Biochemist: How does the starting design, an antibody Fv, sit on its target, a DUF2533 domain-containing protein from Bacillales?

Target: MSVHHALTEHAKKLNTRITRFLELDAKREAFIEEALSLSKAGKAFSTEKINEVTEEINQLARQGIVPSRKLVTAEMVEEYAGRTK

Starting design: VH: QVQLQQSGPRLVRPSQTLSLTCAISGDSLSNAVYIESWIRQSPSRGLEWLGRTIYLSKWKNDYAVSVKSRITVNPDTSRNQFTLQLNSVTPEDTALYYCARVVITVIDGRMVSTPYWGQGTLVTVSS VL: QSALTQPASVSGSPGQSITISCTGTSSDVFSLNSVNWYQQHPDKAPKVLLYEVNKRQSGVSSRFSGSKSGNTASLTISGLQAEDQADYHCSSQRRGLRWVFGGGTKLTVL

Predicted complex (target, then binder):
């Protein structure tokens, strides 16, 4: 295996991890926005979908390179929705 | 070093479309991930993120809720550029508009996001 | 109300050190991950000073340093100079690929 090939494979692995993190983080953000919209409308909402993605992100973060994310509570959603009306 | 150069009209009439272009030059990095964003600044709202595009196996866009129905961010990889279109503008869209590129790389075993900004374009929406 | 809280103004005399804070809300919807600091003189675009909390952009003086503790990031300017009089903004990557900004801090050098 050439040095060039080994470096290319390492770079692809890092890019894949970063790309997967960014896909998950975008999905988490979409679920957060959904919960915020419901909270601002005075409707029931859930953080379950947000936190399923958060846990996937954190599993990925244990492999290194990418950051972890905090779990989101209903109180956090309500606090933010009340501030940004 | 990465440089962003903006171009586009500075006066747009109400109800028309605001269109801006951001041209990117300088060294490109192999295997980096790029996020192409638009931000605006006004006295009443300060700095406001508008939206971005990113290539993640395909181009994916995300926009701020406040402009989501009117905004499009388009990449043009052949010219190393990206554009902003904001439809149906009103005087409340008067602002300094900035493009930005975030370059995501790994430094010292960590994901690092390095921002680069364009020079800004004051766009006035007025009759 | 900005998602990141900065003091509205800070002042100092030439040669002093000053610190500008940037605090995420008690709501953990925001996380101080990739904190950037910007300097903006009147009628100019924001200039990136620091990224990733404490990494200096090319060409930025070592008088500018950054730190983070808990939910608060800080920009410290040592050896204050007249040219440092400007607005200072912080940002963080909020919820994935979106950006959030502080309301800005006006630094006056007396």
């Amino acid at each position: 295996m050439s040095v060039h090939h080994a470096l290319t494979e390492h770079a692809k692995k890092l890019n894949t991890r970063i790309t997967r993190f960014l896909e998950l983080d975008a999905k988490r953000e979409a679920f957060i926005e959904e919960a915020l919209s419901l909270s601002k409308a005075g409707k029931a909402f859930s953080t379950e979908k947000i936190n399923e993605v958060t846990e996937e992100i954190n599993q990925l973060a244990r492999q290194g390179i990418v950051p972890s994310r905090k779990l989101v509570t209903a109180e956090m959603v309500e606090e933010y929705a009340g501030r940004t009306k | 070093q990465v440089q962003l150069q903006q171009s586009g009209p500075r006066l747009v009439r109400p109800s028309q479309t605001l269109s801006l272009t951001c041209a990117i030059s300088g060294d490109s990095l192999s295997n980096a991930v790029y996020i192409e964003s638009w931000i605006r600044q006004s006295p009443s709202r300060g700095l406001e993120w508008l939206g971005r595009t990113i290539y993640l196996s395909k181009w994916k866009n995300d926009y701020a809720v406040s402009v989501k129905s009117r905004i499009t961010v388009n990449p043009d990889t052949s010219r190393n550029q990206f554009t902003l279109q904001l439809n149906s503008v009103t005087p409340e869209d008067t602002a300094l508009y900035y493009c930005a590129r975030v370059v995501i790389t790994v430094i010292d075993g960590r994901m690092v996001s390095t921002p680069y900004w364009g020079q800004g374009t004051l766009v006035t929406v007025s009759s | 109300q900005s998602a990141l809280t900065q003091p509205a103004s800070v002042s100092g005399s030439p040669g002093q050190s000053i610190t500008i804070s940037c605090t995420g809300t008690s709501s953990d919807v925001f996380s101080l991950n990739s904190v950037n600091w910007y300097q903006q003189h009147p009628d100019k675009a924001p200039k990136v000073l620091l990224y990733e909390v404490n990494k200096r952009q090319s060409g930025v003086s070592s008088r500018f340093s950054g730190s983070k503790s808990g939910n608060t990031a800080s920009l410290t300017i040592s050896g204050l100079q007249a040219e440092d009089q400007a607005d200072y903004h912080c940002s963080s990557q909020r919820r994935g690929l979106r950006w959030v900004f502080g309301g800005g801090t006006k630094l006056t050098v007396l």

Structural biologist: All structures and changes in binding here are computed, not measured. Antibody residues are marked heavy or light and numbered sequentially along each chain; the rest are the target's. Heavy Val33, Leu56, Ile104, Val106 and Met111 cover a hydrophobic patch around helical Leu14, Ile18, Phe21 and Leu22 and loop residue Ile65. Light CDR-L1 rests on Met76, Tyr80 and Arg83, while light Arg95 and Arg98 form salt bridges with Glu29 and Glu33.

Biochemist: Tell me whether swapping heavy methionine 111 to leucine and light glycine 96 to serine improves affinity.

Structural biologist: No, predicted affinity drops. In CDR-H3, heavy Leu111 keeps Ile18, Phe21 and the backbone hydrogen bond to Ile65, but trades packing against Ile65 and Val66 for Pro67. In CDR-L3, light Ser96 loses glycine's backbone bond to Glu29. This round alone cannot apportion the blame.

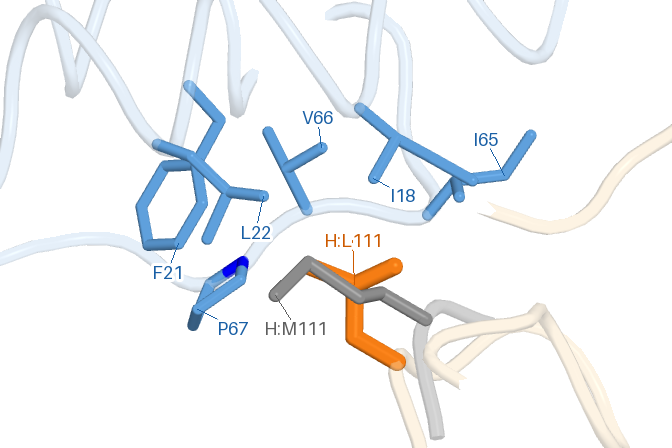
Heavy methionine 111 (gray) to leucine (orange), with target residues including Ile18, Phe21 and Pro67 in blue. Each close-up shows one of several predicted models, with close polar atoms joined by dashes; the text counts only contacts that most of the models share.

Biochemist: Do light serine 26 to threonine and light aspartate 28 to isoleucine improve binding, or are they a liability?

Structural biologist: Neither; they are predicted to be neutral. These CDR-L1 positions start with little contact. Threonine now meets Tyr80 and isoleucine Met76, but light Thr25 leaves Arg83 and heavy Asn31 loses its bond to Asn15, perhaps cancelling the gains.

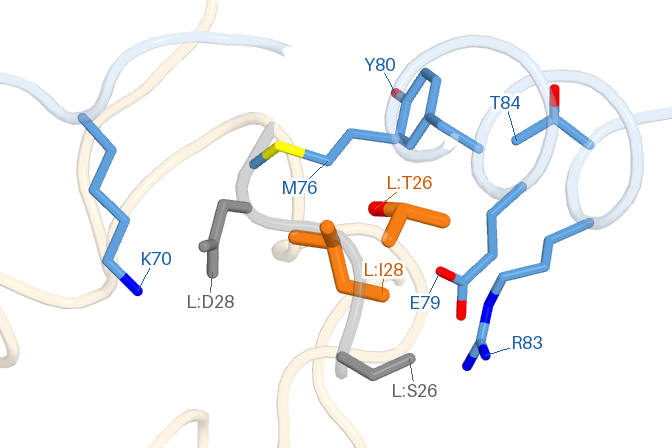
Light serine 26 to threonine and aspartate 28 to isoleucine, near target Met76 and Tyr80.

Biochemist: What are heavy asparagine 31 to phenylalanine and heavy leucine 56 to asparagine likely to do?

Structural biologist: Likely nothing to modelled binding, though the pose shifts. In CDR-H1, heavy Phe31 keeps Ala11 but loses the backbone bond to Asn15. In CDR-H2, heavy Asn56 keeps Thr19 and exchanges packing against Leu22 and Glu23 for a hydrogen bond to Glu23.

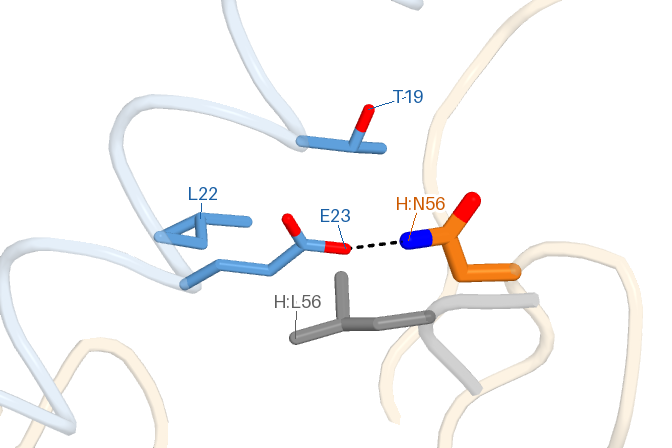
Heavy leucine 56 to asparagine, beside target Thr19, Leu22 and Glu23.

Biochemist: Characterise the outcome of light aspartate 28 to tryptophan with light arginine 98 to tyrosine.

Structural biologist: Unchanged predicted binding. Where aspartate has no stable partner, the broad tryptophan ring reaches Ile32, Val72, Met76 and Tyr80. Tyrosine, meanwhile, gives up arginine's salt bridges to Glu29 and Glu33.

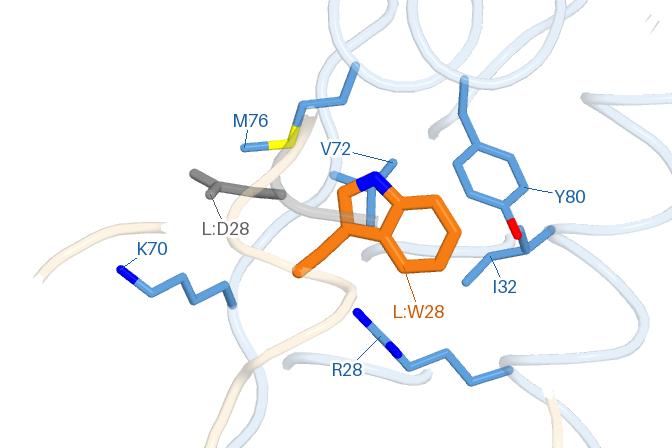
Light aspartate 28 to tryptophan, with target Ile32, Val72, Met76 and Tyr80.

Biochemist: Judge heavy methionine 111 to leucine alone: does binding drop?

Structural biologist: Yes, it drops in the prediction. Leucine retains Ile18 and Phe21 and gains Pro67, but loses Val66 and Ile65, backbone bond included, as the pose shifts. Flexible, unbranched methionine may fit more easily between helix and loop in this design.

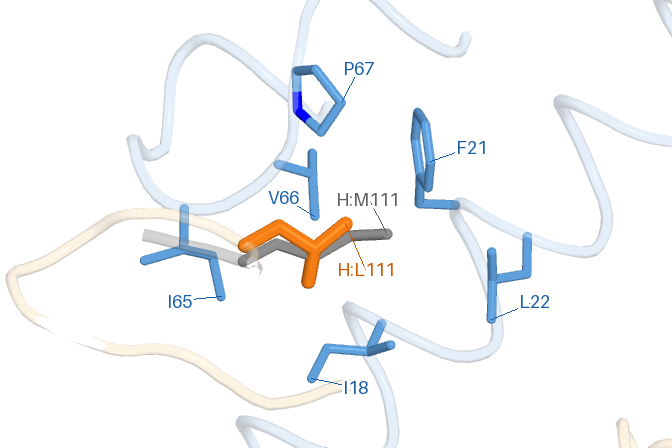
Heavy methionine 111 to leucine, with target Ile18, Phe21, Ile65 and Pro67.

Biochemist: Does affinity improve with heavy serine 57 to leucine and heavy lysine 60 to asparagine?

Structural biologist: No, computed affinity drops. Both original CDR-H2 residues lie at the fringe of Glu23. The antibody now adopts a different pose, with leucine grazing Leu7 and Asn15, and asparagine Leu22. A hydroxyl and a positive charge may suit that acidic neighbourhood better.

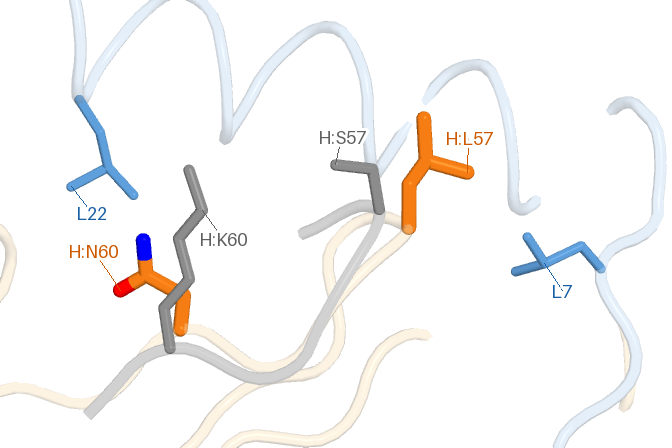
Heavy serine 57 to leucine and lysine 60 to asparagine, near target Leu7 and Leu22, with the old binder overlaid on the new pose.

Biochemist: Is light leucine 97 to isoleucine an improvement or a liability?

Structural biologist: Neither; it is modelled as neutral. This CDR-L3 side chain moves from Leu22 to Ala26, exchanging one hydrophobic contact for another a helical turn away.

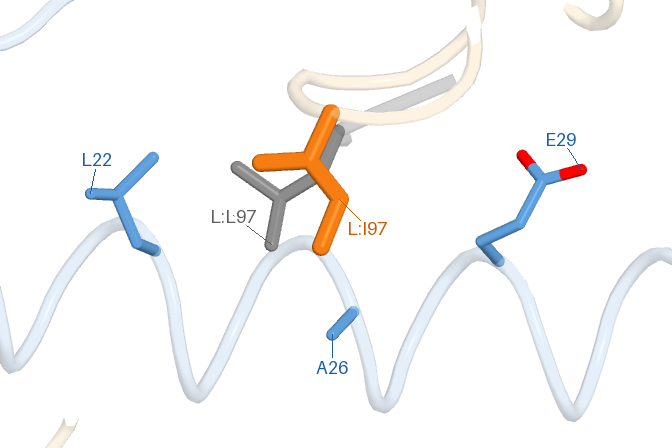
Light leucine 97 to isoleucine, near target Leu22, Ala26 and Glu29.

Biochemist: What is heavy methionine 111 to leucine likely to do alongside light aspartate 28 to alanine?

Structural biologist: Likely diminish binding, the prediction says. The pose shifts, and leucine holds Phe21 and Pro67 while losing Ile18, Ile65 and Val66. Alanine, replacing an unengaged aspartate, only brushes Lys70 and offers no rescue.

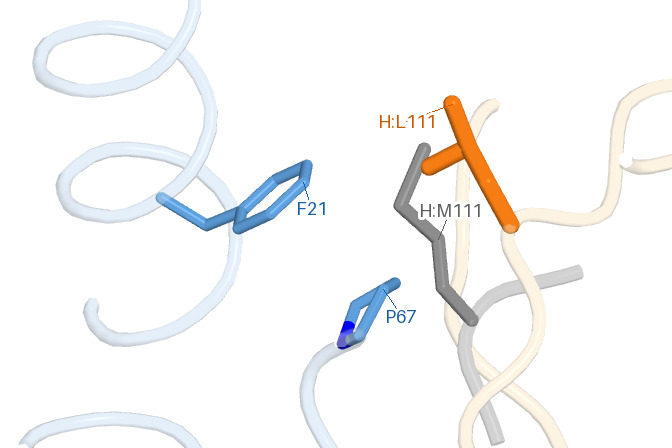
Heavy methionine 111 to leucine, by target Phe21 and Pro67, with the old binder overlaid on the new pose.

Biochemist: Characterise light glycine 96 to serine by itself.

Structural biologist: Unchanged computed binding. The backbone bond to Glu29 disappears, so it seems dispensable. That points to heavy Leu111 as the trouble in the first round.

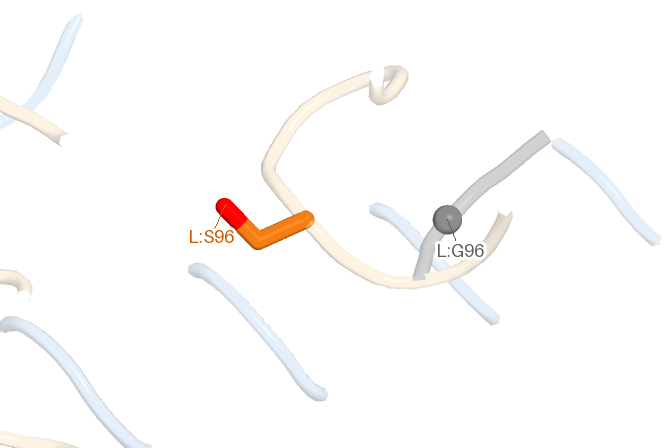
Light glycine 96 to serine, with the old binder overlaid on the new pose and no target residue close enough to draw.

Biochemist: Judge light arginine 98 to tyrosine alone: does binding drop?

Structural biologist: No, it is predicted to hold steady, despite losing the salt bridges to Glu29 and Glu33. Light Arg95 still pairs with those glutamates, which may suffice, and light Phe30 gains Leu36 while light Asn33 gains Arg69. The start remains the best design so far.

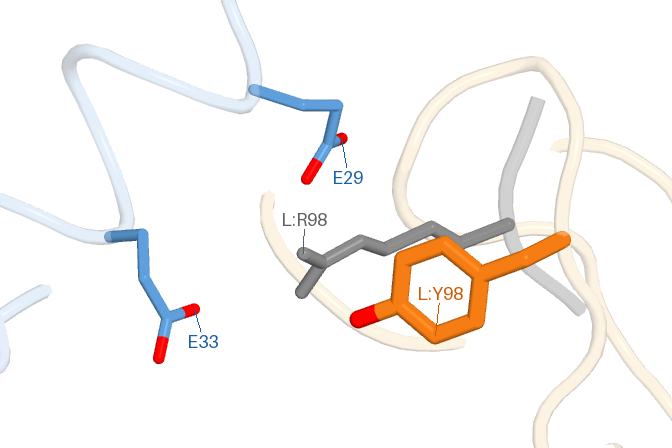
Light arginine 98 to tyrosine, with target Glu29 and Glu33.

Biochemist: Tell me whether heavy isoleucine 104 to valine with light asparagine 33 to glutamate improves affinity.

Structural biologist: Yes, predicted affinity improves, and both swaps carry forward. In CDR-L1, light Asn33 only skims Arg69 on the target's loop, whereas negatively charged glutamate forms a salt bridge with it. In CDR-H3, the shorter valine loses Leu22 and scarcely reaches Ile18. Light Gln1 and Ala3 also settle against Arg83 and Tyr80, respectively. The salt bridge is a plausible cause, but neither swap is isolated.

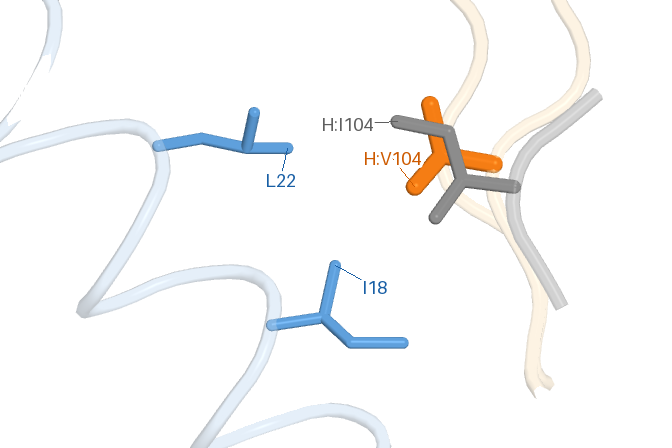
Heavy isoleucine 104 to valine, beside target Ile18 and Leu22.

Biochemist: On that design, do heavy glycine 109 to alanine and light leucine 97 to tyrosine help, or are they a liability?

Structural biologist: They are a predicted liability. Alanine in CDR-H3 grazes Ile65 as glycine does, and tyrosine keeps leucine's contact with Leu22. However, heavy Met111 loses its packing against Ile65, so added bulk at either site may disturb the fit.

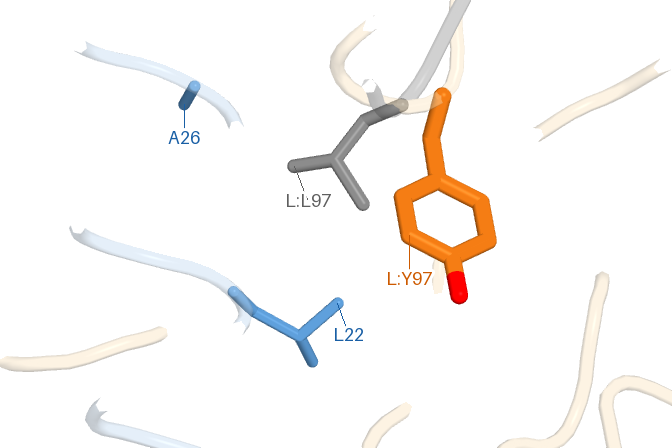
Light leucine 97 to tyrosine, near target Leu22 and Ala26.

Biochemist: What are heavy serine 57 to arginine and heavy valine 106 to tryptophan likely to do?

Structural biologist: Likely diminish modelled binding. Arginine turns serine's marginal contact with Glu23 into a salt bridge, but approaches the similarly charged Arg20. Tryptophan in CDR-H3 keeps valine's Leu14 and Ile65 contacts but loses Ile18. Repulsion, poor fit or both could be responsible.

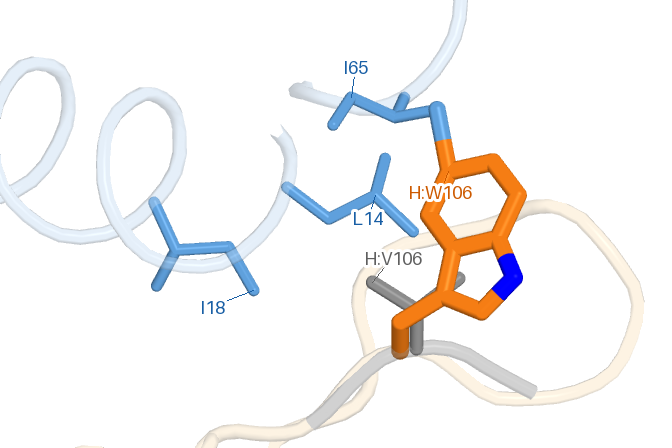
Heavy valine 106 to tryptophan, among target Leu14, Ile18 and Ile65.

Biochemist: Characterise the outcome of heavy asparagine 31 to serine.

Structural biologist: Improved predicted binding, making this the best design so far. Heavy Asn31 offers a backbone bond to Asn15; serine instead nestles against Ala11 and Leu14. The backbone of heavy Ala32 now bonds to Asn15, and heavy Ser57 gains a hydrogen bond to Glu23. The smaller side chain probably lets CDR-H1 sit more snugly on the helix, consistent with bulky phenylalanine bringing no gain in its earlier pairing.

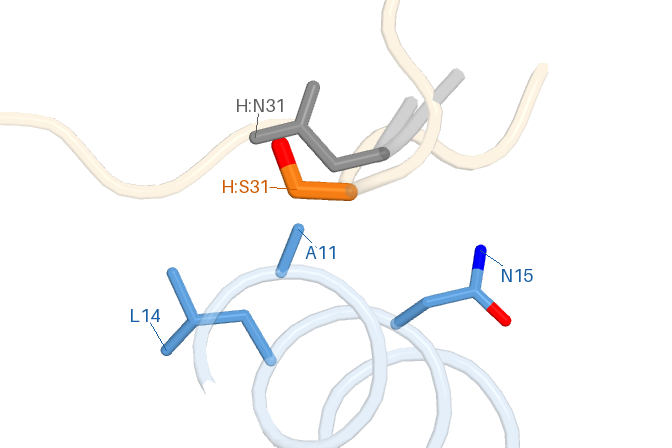
Heavy asparagine 31 to serine, beside target Ala11, Leu14 and Asn15.

Biochemist: With that serine kept, judge heavy arginine 110 to lysine plus light valine 29 to isoleucine: does binding drop?

Structural biologist: No, computed binding holds steady. Lysine, like arginine, hardly reaches Ile65 from CDR-H3. Isoleucine in CDR-L1 keeps Ile32 and trades Val72 for Met76 and Tyr80, staying on hydrophobic ground.

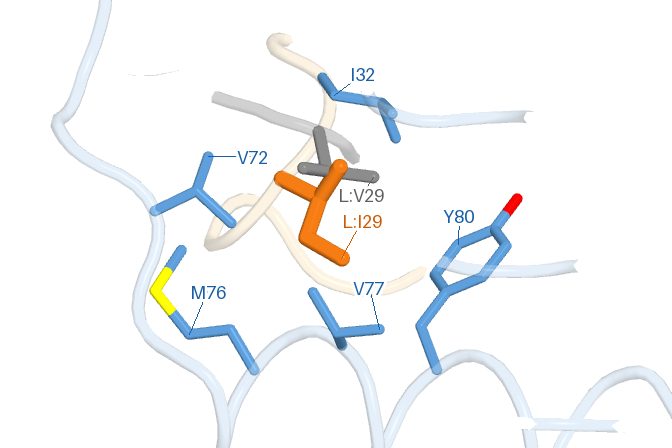
Light valine 29 to isoleucine, with target Ile32, Val72, Met76 and Tyr80.

Biochemist: Does affinity improve with heavy methionine 111 to leucine and light leucine 97 to threonine?

Structural biologist: No, predicted affinity is steady. Threonine largely lets go of Leu22. Heavy Leu111 keeps Ile18, Phe21, Pro67 and the backbone bond to Ile65, and adds Val66. Leucine may be tolerated here because it preserves methionine's contacts, though both the background and the partner swap differ from earlier rounds.

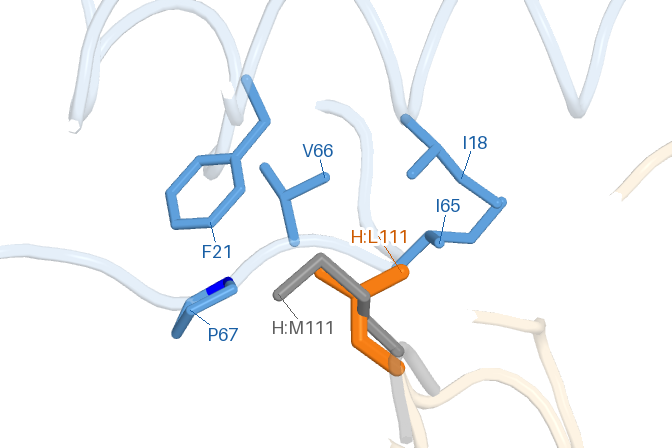
Heavy methionine 111 to leucine, with target Ile18, Phe21, Ile65, Val66 and Pro67.

Biochemist: Does light leucine 97 to phenylalanine improve binding, or is it a liability?

Structural biologist: It is a liability in the prediction. Both side chains lie against Leu22, so the local contacts do not explain it, although heavy Ser57 loses its bond to Glu23. Together with the tyrosine round, this suggests that aromatic rings fit poorly here.

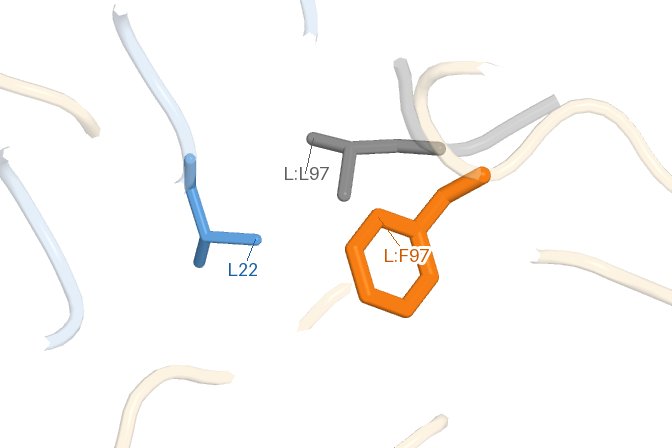
Light leucine 97 to phenylalanine, beside target Leu22.

Biochemist: Which design is best overall?

Structural biologist: The one combining heavy asparagine 31 to serine, heavy isoleucine 104 to valine and light asparagine 33 to glutamate. It is predicted to bind better than the start, with moderate confidence in the interface.

Its sequence: VH: QVQLQQSGPRLVRPSQTLSLTCAISGDSLSSAVYIESWIRQSPSRGLEWLGRTIYLSKWKNDYAVSVKSRITVNPDTSRNQFTLQLNSVTPEDTALYYCARVVVTVIDGRMVSTPYWGQGTLVTVSS VL: QSALTQPASVSGSPGQSITISCTGTSSDVFSLESVNWYQQHPDKAPKVLLYEVNKRQSGVSSRFSGSKSGNTASLTISGLQAEDQADYHCSSQRRGLRWVFGGGTKLTVL

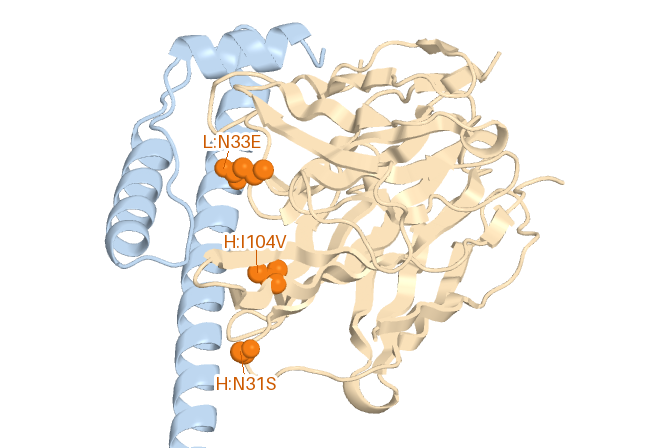
The final complex, with the target pale blue, the binder pale orange and side chains that differ from the start as orange spheres.

Biochemist: What does this target want from a binder?

Structural biologist: The predictions favor nonaromatic hydrophobic side chains over Leu14, Ile18, Phe21, Leu22 and Ile65, supplied by heavy Val33, Leu56, Val104, Val106 and Met111 and light Leu97. Methionine is the safer choice at heavy 111, where the backbone also bonds to Ile65. Around that core, they favor a small serine at heavy 31 and, together with heavy Val104, a glutamate at light 33 facing Arg69. Light Val29 and Phe30 cover the patch around Ile32 and Tyr80, where extra packing brings no evident gain. Light Arg95 and Arg98 meet the acidic Glu29 and Glu33 region, though light Arg98 appears replaceable.

They disfavor aromatic rings at light 97. On the weaker evidence of paired swaps, they also discourage tryptophan at heavy 106, leucine or arginine at heavy 57, and asparagine at heavy 60.